# Mutating a minibinder against mRNA interferase

The target was mRNA interferase, with the sequence: MAETRSRRTGRQDFPQRGEIFLTALDPALGHEIKKTRPALVIQNDVTNRYGMTTIVAAITSKVWVPPYPNEVVIQPSTTGLDVVSTVRLDQIRTVDRKRLLKRLGKADERVMRKVDEAISISLGLVKL

The starting minibinder had the sequence: DWRELVRAMYKRYKEGDDNPSAVRNILVLIKRELGEKKEEAAKRVARKDFDDVEAIIAAADSA

Computed backbone of the complex, before any changes:
């Protein structure tokens, strides 16, 4: 059907890496982050453009001092969110695009460099 | 002061269950602040017993 392909091939109509969406995370199990909350798109844009799924990191309004190295504290001024928040790179999840409800903003380049480091820590790509 | 950062991360771990990766996160901090030699010393202690954050700090300090 043309409708399915048009969504996949539309410019700027796909979730881009660094964008923040209000995201439906239910159902979830155990210690997985639940409910509808902001999430940061971390999947590459080639796959984001042509795929039916993306990869996100959950965002919480909880802020720890200091944050763990696999967490990134983000400011409203650099993201468009209303409050200081924490991106949880221990809460990475593949989601269907239908779970992305509303675009809330986009993380700037400085934030995304910190996110890249945090991803590497969470996925064991930093040698210890 | 890196020691205070380590203590704060450990306190969060002891008080919360939201992010149980405290060991790895603390070792990453020690490596970033002090280098690989001191991180290796801290890691050796943490492997034996992650219940004594002051022992981990002391090992990193003395390495």
């Amino acid at each position: 059907m043309a409708e399915t392909r048009s969504r996949r091939t539309g410019r700027q109509d796909f979730p881009q890496r660094g964008e923040i969406f209000l995201t439906a995370l239910d159902p979830a199990l155990g210690h997985e982050i639940k409910k509808t909350r902001p999430a940061l798109v971390i999947q590459n844009d080639v796959t984001n453009r042509y795929g039916m799924t993306t990869i996100v990191a959950a965002i919480t309004s909880k802020v720890w001092v200091p944050p763990y190295p696999n967490e990134v504290v983000i400011q409203p001024s650099t993201t468009g969110l209303d409050v200081v928040s924490t991106v949880r790179l221990d809460q990475i999840r593949t989601v269907d695009r239908k779970r992305l409800l509303k675009r809330l903003g986009k993380a700037d380049e400085r934030v995304m460099r910190k996110v890249d480091e945090a991803i590497s820590i969470s996925l064991g790509l930093v040698k210890l | 002061d890196w020691r205070e950062l380590v203590r704060a991360m450990y306190k969060r771990y002891k008080e919360g269950d939201d992010n149980p990766s405290a060991v790895r996160n603390i070792l990453v901090l020690i490596k970033r602040e002090l280098g690989e030699k001191k991180e290796e010393a801290a890691k050796r202690v943490a492997r034996k017993d992650f219940d004594d954050v002051e022992a981990i700090i002391a090992a990193a300090d003395s390495a």

Every structure and binding effect described here was predicted by computation, not measured.

## Asn19Asp

For the Asn19Asp variant, the predicted binding affinity declined, and the starting design was kept. Asn19, in the binder's second helix, had rested against target Tyr68 and hydrogen-bonded to target Glu71. The variant could not be placed reliably, but exchanging a hydrogen-bond donor for a negative charge probably repelled Glu71.

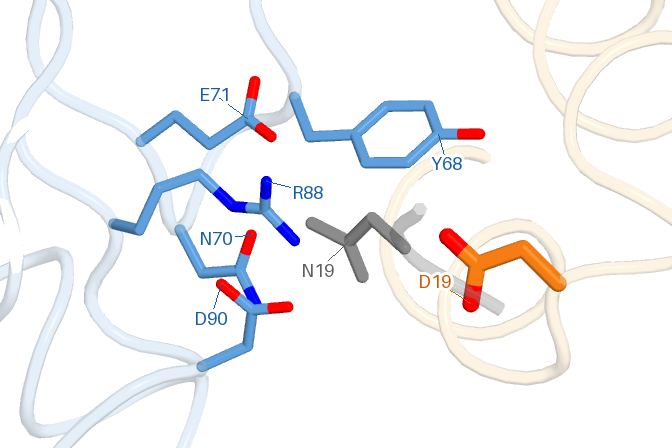
Asn19Asp overlaid on the earlier pose, with the old side chain gray, the new one orange, and target residues, including Tyr68 and Glu71, blue. Dashes in these pictures mark polar contacts in a single prediction; a bond that most other predictions lack is treated as absent in the text.

## Asn19Glu

Per the model, binding after Asn19Glu moved sharply downward relative to the best design so far. No dependable complex emerged. Like aspartate, glutamate could not replace the hydrogen bond donated to target Glu71, and its longer reach may have brought the like charges closer.

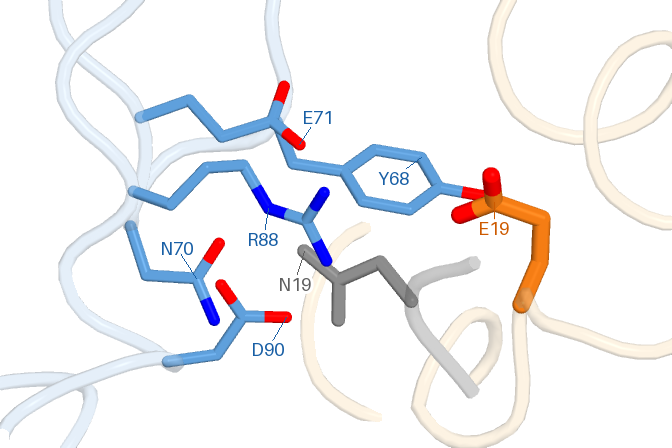
Asn19Glu beside target Tyr68, Glu71 and Arg88.

## Val28Phe

In the Val28Phe variant, the modelled interaction with the target was weakened. Val28, on the binder's second helix, had nestled among target Pro69, Ile121 and Leu128. The new contacts were uncertain, but this nonpolar patch may have lacked room for a ring.

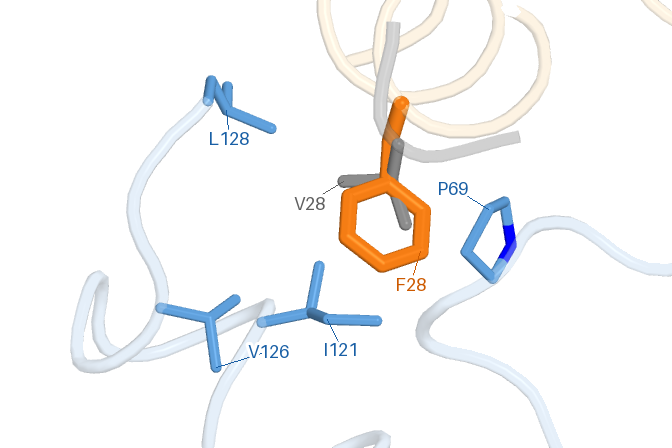
Val28Phe with target Pro69, Ile121 and Leu128.

## Ala8Trp

Following Ala8Trp, predicted binding to the target was greatly reduced. The methyl group of Ala8, in the binder's first helix, had lain against target Pro66. The much larger indole plausibly obstructed that close approach, although no reliable structure was available to confirm it.

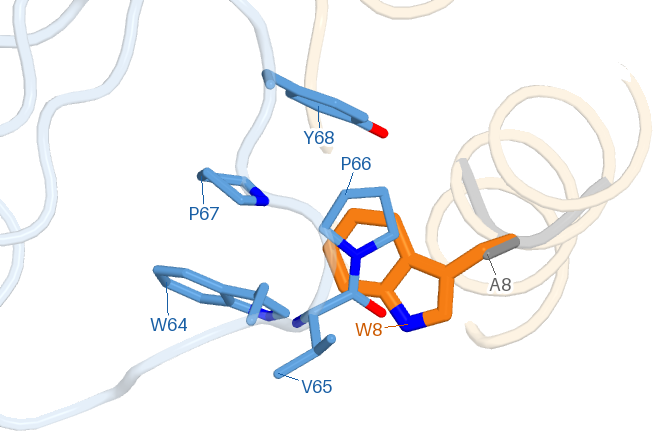
Ala8Trp overlaid on the earlier pose, near target Trp64 and Pro66.

## Asn19Tyr

For the Asn19Tyr variant, the computed affinity declined, and the binding geometry was unresolved. Tyrosine added no charge, so repulsion could not explain every loss at this position. All three replacements suggested that a small, neutral amide suited the space beside target Tyr68 and Glu71 in the starting design.

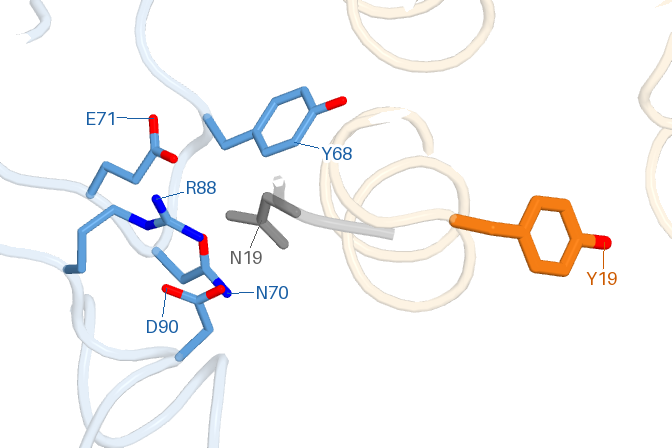
Asn19Tyr overlaid on the earlier pose, near target Tyr68 and Glu71.

## Arg24Ala

Per the model, binding after Arg24Ala moved neither up nor down appreciably, and the mutation was not adopted. Arg24, in the binder's second helix, had hydrogen-bonded to the target backbone at Ile121 and Val126 and leaned on Leu128. Alanine only grazed Leu128, and binder Lys43 also lost its hydrogen bond to that residue's backbone. These bonds apparently gave little net benefit, perhaps because water could replace them.

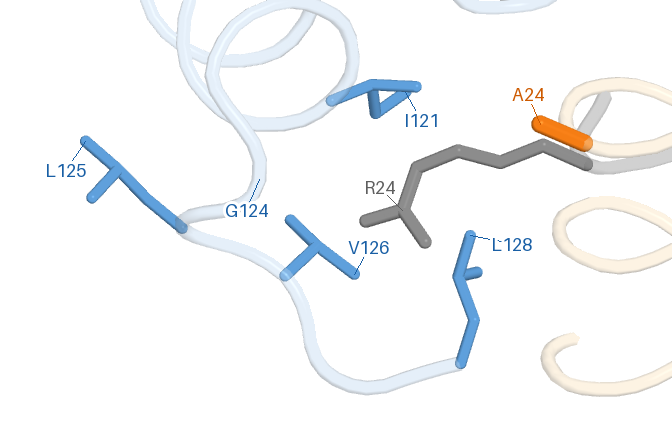
Arg24Ala with target Ile121, Val126 and Leu128.

## Arg12Trp, Asn25Met and Lys31Gln

In the variant combining Arg12Trp, Asn25Met and Lys31Gln, the predicted interaction was severely weakened. Binder Arg12 had formed a salt bridge with target Glu71, while binder Asn25 and Lys31 had hydrogen-bonded to target Asn70 and the Lys127 backbone, respectively. Disturbing these polar links together was a likely cause, but the new arrangement was uncertain and no single mutation could be blamed.

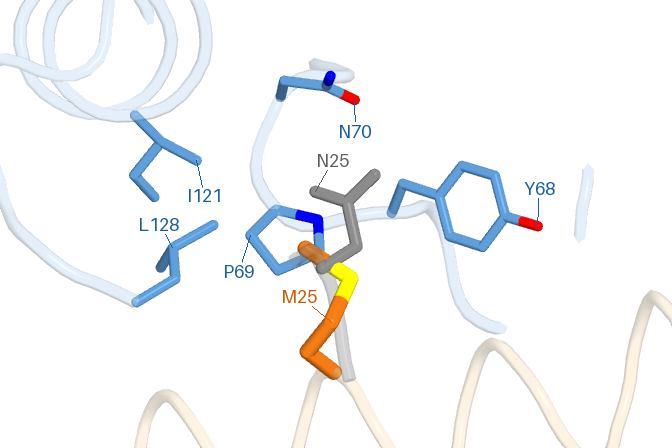
Asn25Met with target Tyr68, Pro69 and Asn70.

## Met9Phe, Arg12Trp and Lys31Gln

Following Met9Phe, Arg12Trp and Lys31Gln, computed binding was greatly reduced, with no trustworthy placement of the binder. In its first helix, Met9 had fitted against target Pro66, Tyr68 and Pro69, and Arg12 against target Trp64 and Tyr68. Rigid rings may have followed this loop less well than flexible chains. Sharing Arg12Trp and Lys31Gln with the preceding variant also cast suspicion on that pair.

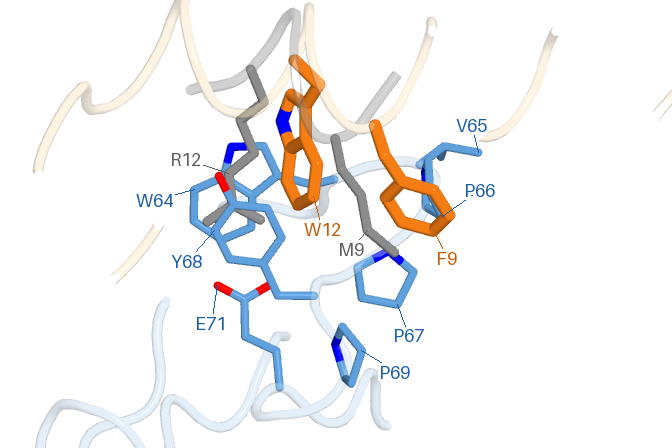
Arg12Trp and Met9Phe overlaid on the earlier pose, near target Trp64, Pro66, Tyr68 and Glu71.

## Glu39Leu

For the Glu39Leu variant, the predicted affinity improved greatly, making it the best design so far. Position 39, in the binder's third helix, contacted target Leu128 both before and after the mutation. Binder Lys43 now also packed against Leu128, in addition to bonding to its backbone. Leucine probably offered this nonpolar residue a better partner, without the cost of stripping water from a carboxylate.

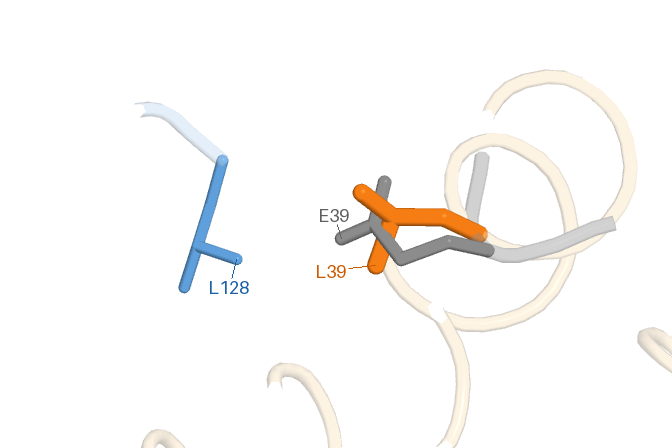
Glu39Leu beside target Leu128.

## Leu5Arg, Met9Gln and Lys43Leu

Per the model, binding after Leu5Arg, Met9Gln and Lys43Leu moved steeply downward from the Glu39Leu design. Binder Leu5 and Met9 had both covered target Pro66, and both became polar. At binder position 43, leucine could not reproduce lysine's hydrogen bond to the target Leu128 backbone. Either effect could have mattered, but the complex was too uncertain to tell.

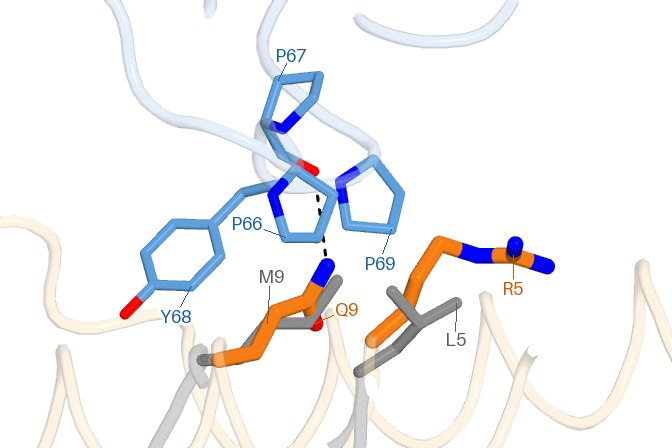
Met9Gln and Leu5Arg with target Pro66, Tyr68 and Pro69.

## Tyr13Gly, Asp17Glu and Asn25Gln

In the variant carrying Tyr13Gly, Asp17Glu and Asn25Gln, the modelled interaction was strengthened, and all three mutations were carried forward. Binder Tyr13 had only brushed target Tyr68, whereas Gly13 hydrogen-bonded to it through its own backbone. In a binder loop, Asp17 had skimmed target His31, and Glu17 made no lasting contact.

Binder Gln25 kept the packing against target Tyr68 and Pro69 and the bond to the Asn70 backbone, but traded the other hydrogen bond to Asn70 for packing. A closer fit around this target loop may have explained the combined gain.

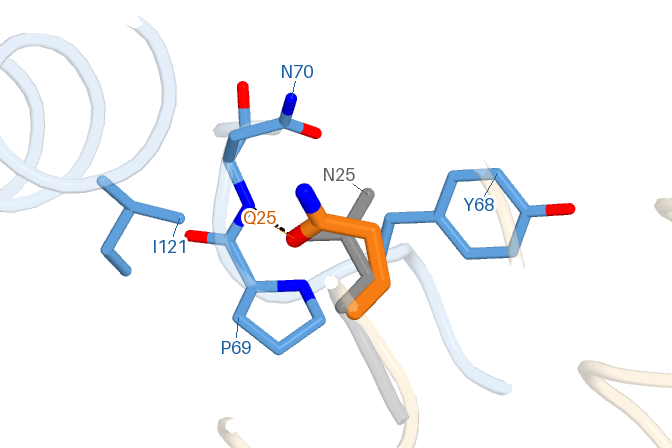
Asn25Gln with target Tyr68, Pro69 and Asn70.

## Met9Tyr

Following Met9Tyr, predicted binding was reduced, and the variant was set aside. Tyrosine retained methionine's contacts with target Pro66, Tyr68 and Pro69, and also touched Pro67 and hydrogen-bonded to its backbone. However, the bond from the binder's own backbone to Tyr68 disappeared. Accommodating the ring may have cost more than the added contacts returned.

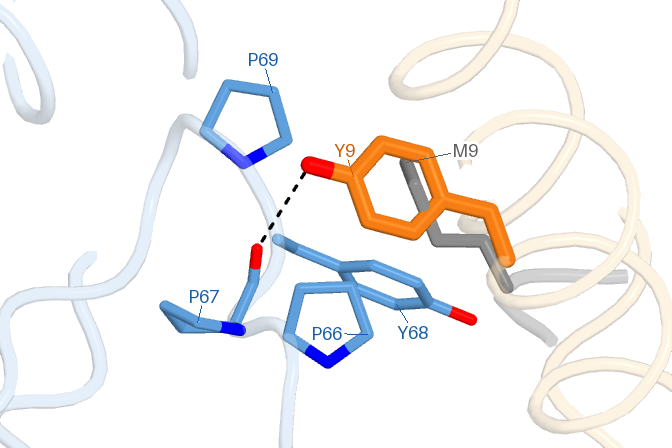
Met9Tyr with target Pro66, Pro67, Tyr68 and Pro69.

## Met9Val, Gly13Tyr and Lys31Arg

For the variant with Met9Val, Gly13Tyr and Lys31Arg, the computed affinity declined sharply. The shorter Val9 reached only target Tyr68, and binder positions 9 and 13 both lost their backbone hydrogen bonds to it. Binder Arg31 kept the bond to the target Lys127 backbone and added contact with Val126, while binder Asn19 and Leu29 gained packing against target Tyr68 and Pro69, respectively. The losses along the first helix seemingly outweighed these additions.

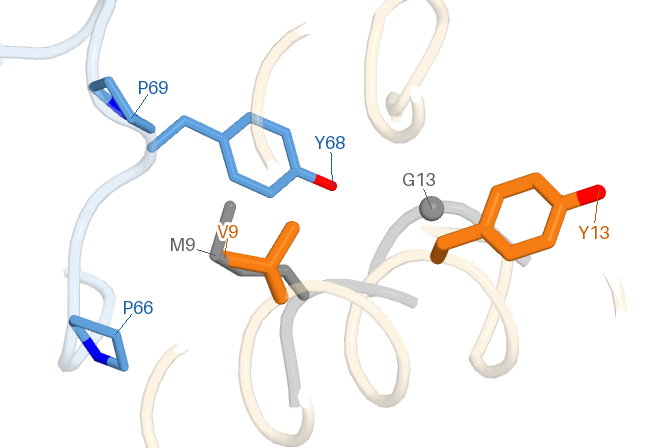
Met9Val and Gly13Tyr with target Pro66, Tyr68 and Pro69.

## Ala8Glu, Arg24Ala and Gln25Leu

Per the model, binding after Ala8Glu, Arg24Ala and Gln25Leu fell far below that of the best design so far. Binder position 8 remained at the fringe of target Val65 and Pro66. Ala24 lost the hydrogen bond to the target Ile121 backbone and most contact with Leu128. Leu25 still lay against target Tyr68 and Pro69 but no longer engaged Asn70. Arg24Ala had been neutral in the starting design, which pointed tentatively to the other two mutations.

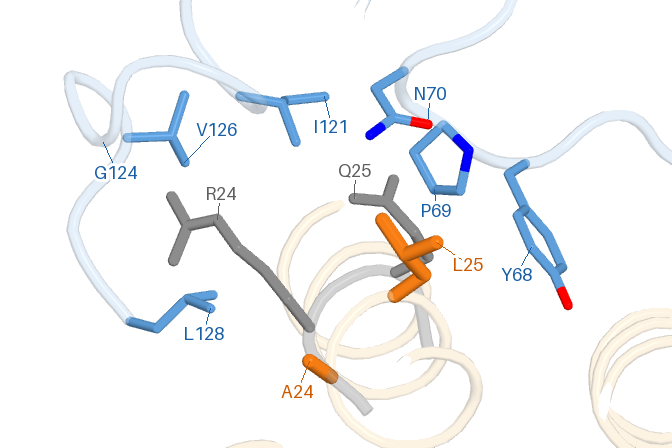
Gln25Leu and Arg24Ala with target Asn70, Ile121 and Leu128.

## Leu39Phe

In the Leu39Phe variant, the predicted interaction was greatly weakened, and the binder's position became uncertain. Both side chains were hydrophobic, so the contact with target Leu128 probably depended on size and shape as well, favoring branched leucine over a broad, flat ring.

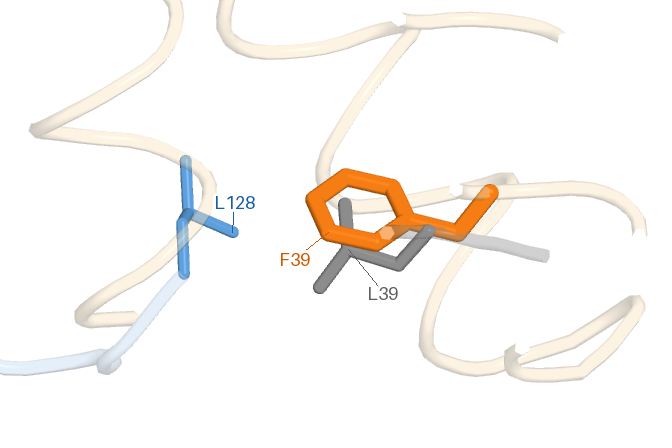
Leu39Phe overlaid on the earlier pose, beside target Leu128.

## Arg12Glu

Following Arg12Glu, modelled binding was sharply reduced, and no convincing complex was obtained. Binder Arg12 had paired with target Glu71 despite lying near the positive target Arg88. Reversing its charge might have suited Arg88, but the result suggested that complementing Glu71 mattered more.

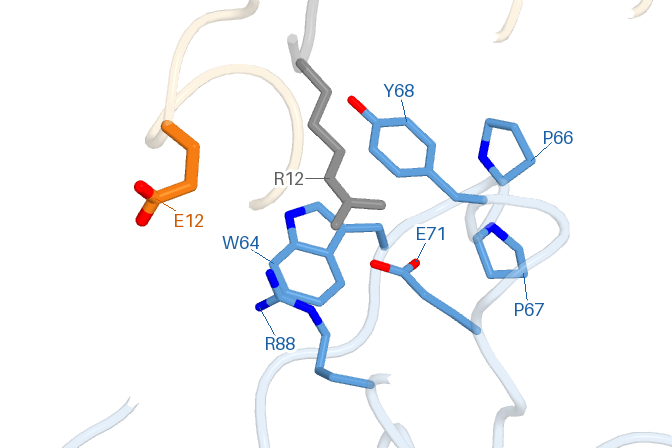
Arg12Glu overlaid on the earlier pose, near target Glu71 and Arg88.

## Leu5Thr, Met9Tyr and Arg24Tyr

For the variant with Leu5Thr, Met9Tyr and Arg24Tyr, the predicted affinity improved, and it became the best design so far. Binder Thr5 maintained contact with target Pro66, and Tyr24 lay against target Ile121 and Leu128, giving up arginine's hydrogen bond. Tyr9 again spanned target Pro66 through Pro69 and bonded to the Pro67 backbone, but this time its own backbone bond to Tyr68 survived.

Since Met9Tyr alone had been unfavorable, the gain depended on one or both accompanying mutations. The smaller Thr5 may have made room for the ring, or Tyr24 may have contributed independently.

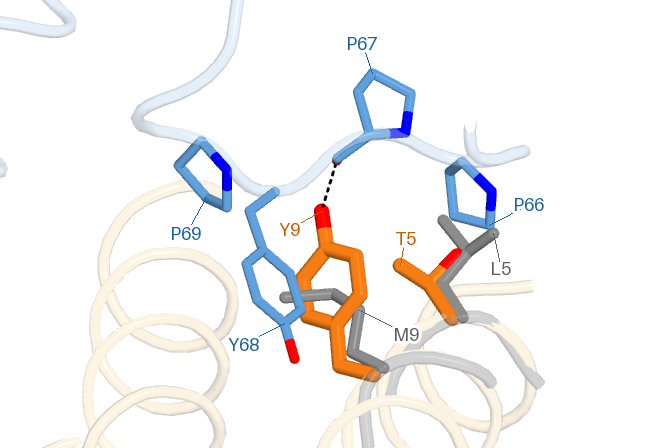
Met9Tyr and Leu5Thr with target Pro66, Pro67 and Tyr68.

## Arg12Trp

Per the model, binding after Arg12Trp moved sharply downward. Tryptophan preserved the packing against target Trp64 and Tyr68, added Pro66 and removed the like charge near Arg88, but it forfeited the salt bridge to Glu71. Together with Arg12Glu, this implied that the ion pair was worth more than extra nonpolar contact.

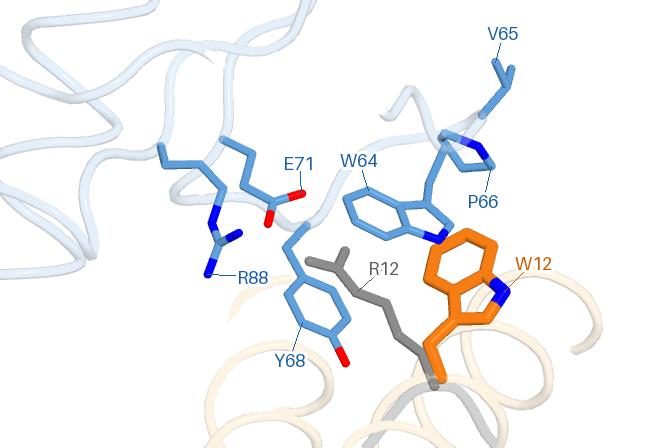
Arg12Trp with target Trp64, Tyr68, Glu71 and Arg88.

## Lys31Glu

In the Lys31Glu variant, the computed interaction was weakened. Lys31, in the binder's second helix, had donated a hydrogen bond to the target Lys127 backbone. Glutamate settled against target Leu128 instead, and binder Lys43 lost its packing there. The end of the target chain appeared to prefer a positively charged donor at position 31.

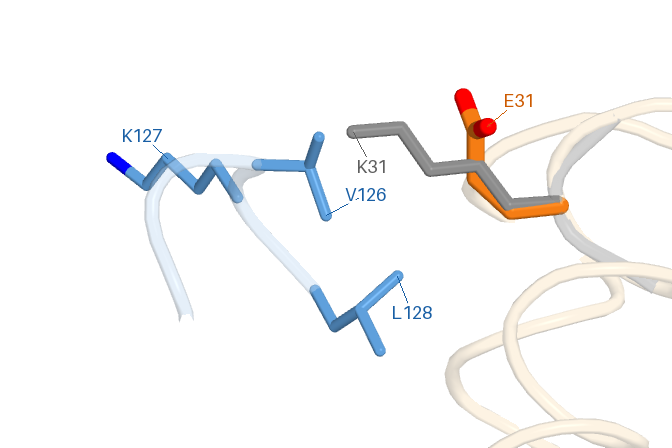
Lys31Glu with target Val126, Lys127 and Leu128.

## The resulting design and the target's preferences

The best design overall carried Leu5Thr, Met9Tyr, Tyr13Gly, Asp17Glu, Arg24Tyr, Asn25Gln and Glu39Leu. Its interface was modelled with confidence, and its predicted binding was far better than that of the starting design.

Its sequence was: DWRETVRAYYKRGKEGEDNPSAVYQILVLIKRELGEKKLEAAKRVARKDFDDVEAIIAAADSA

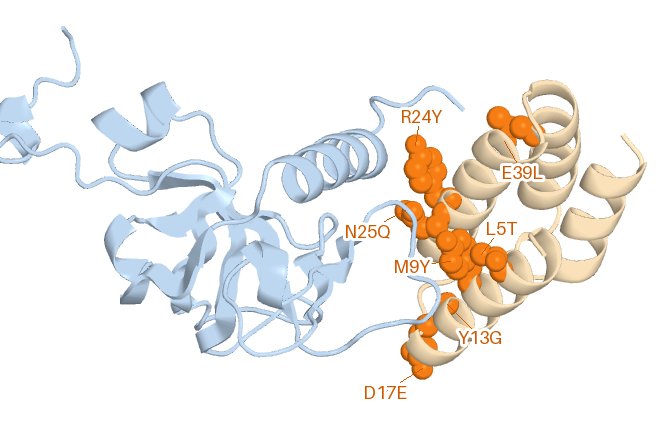
The final complex, with the target pale blue, the binder pale orange, and side chains that differ from the start as orange spheres.

Along the target loop from Trp64 to Glu71, the predictions favored close packing secured by polar bonds. The clearest preference was for arginine at binder position 12, paired with target Glu71. Binder position 9 suited a side chain long enough to span the loop's prolines: methionine, or tyrosine when accompanied by Thr5 and Tyr24. The favored designs also kept alanine at position 8 and an amide at position 25 that bonded to the target Asn70 backbone, with Gln25 and Gly13 supported only as part of a combination.

Around target Ile121 and Leu128, the predictions favored aliphatic residues on the binder, valine at position 28 and especially leucine at 39, while position 24 was more tolerant. Binder Lys31 and Lys43 held the target's terminal backbone, and binder Arg32 formed a salt bridge with target Glu117 whose importance was never tested.

The predictions argued against acids at binder positions 12, 19 and 31, and against aromatic rings at 8, 12, 19, 28 and 39. They rewarded matching shape and charge more consistently than simply adding contacts.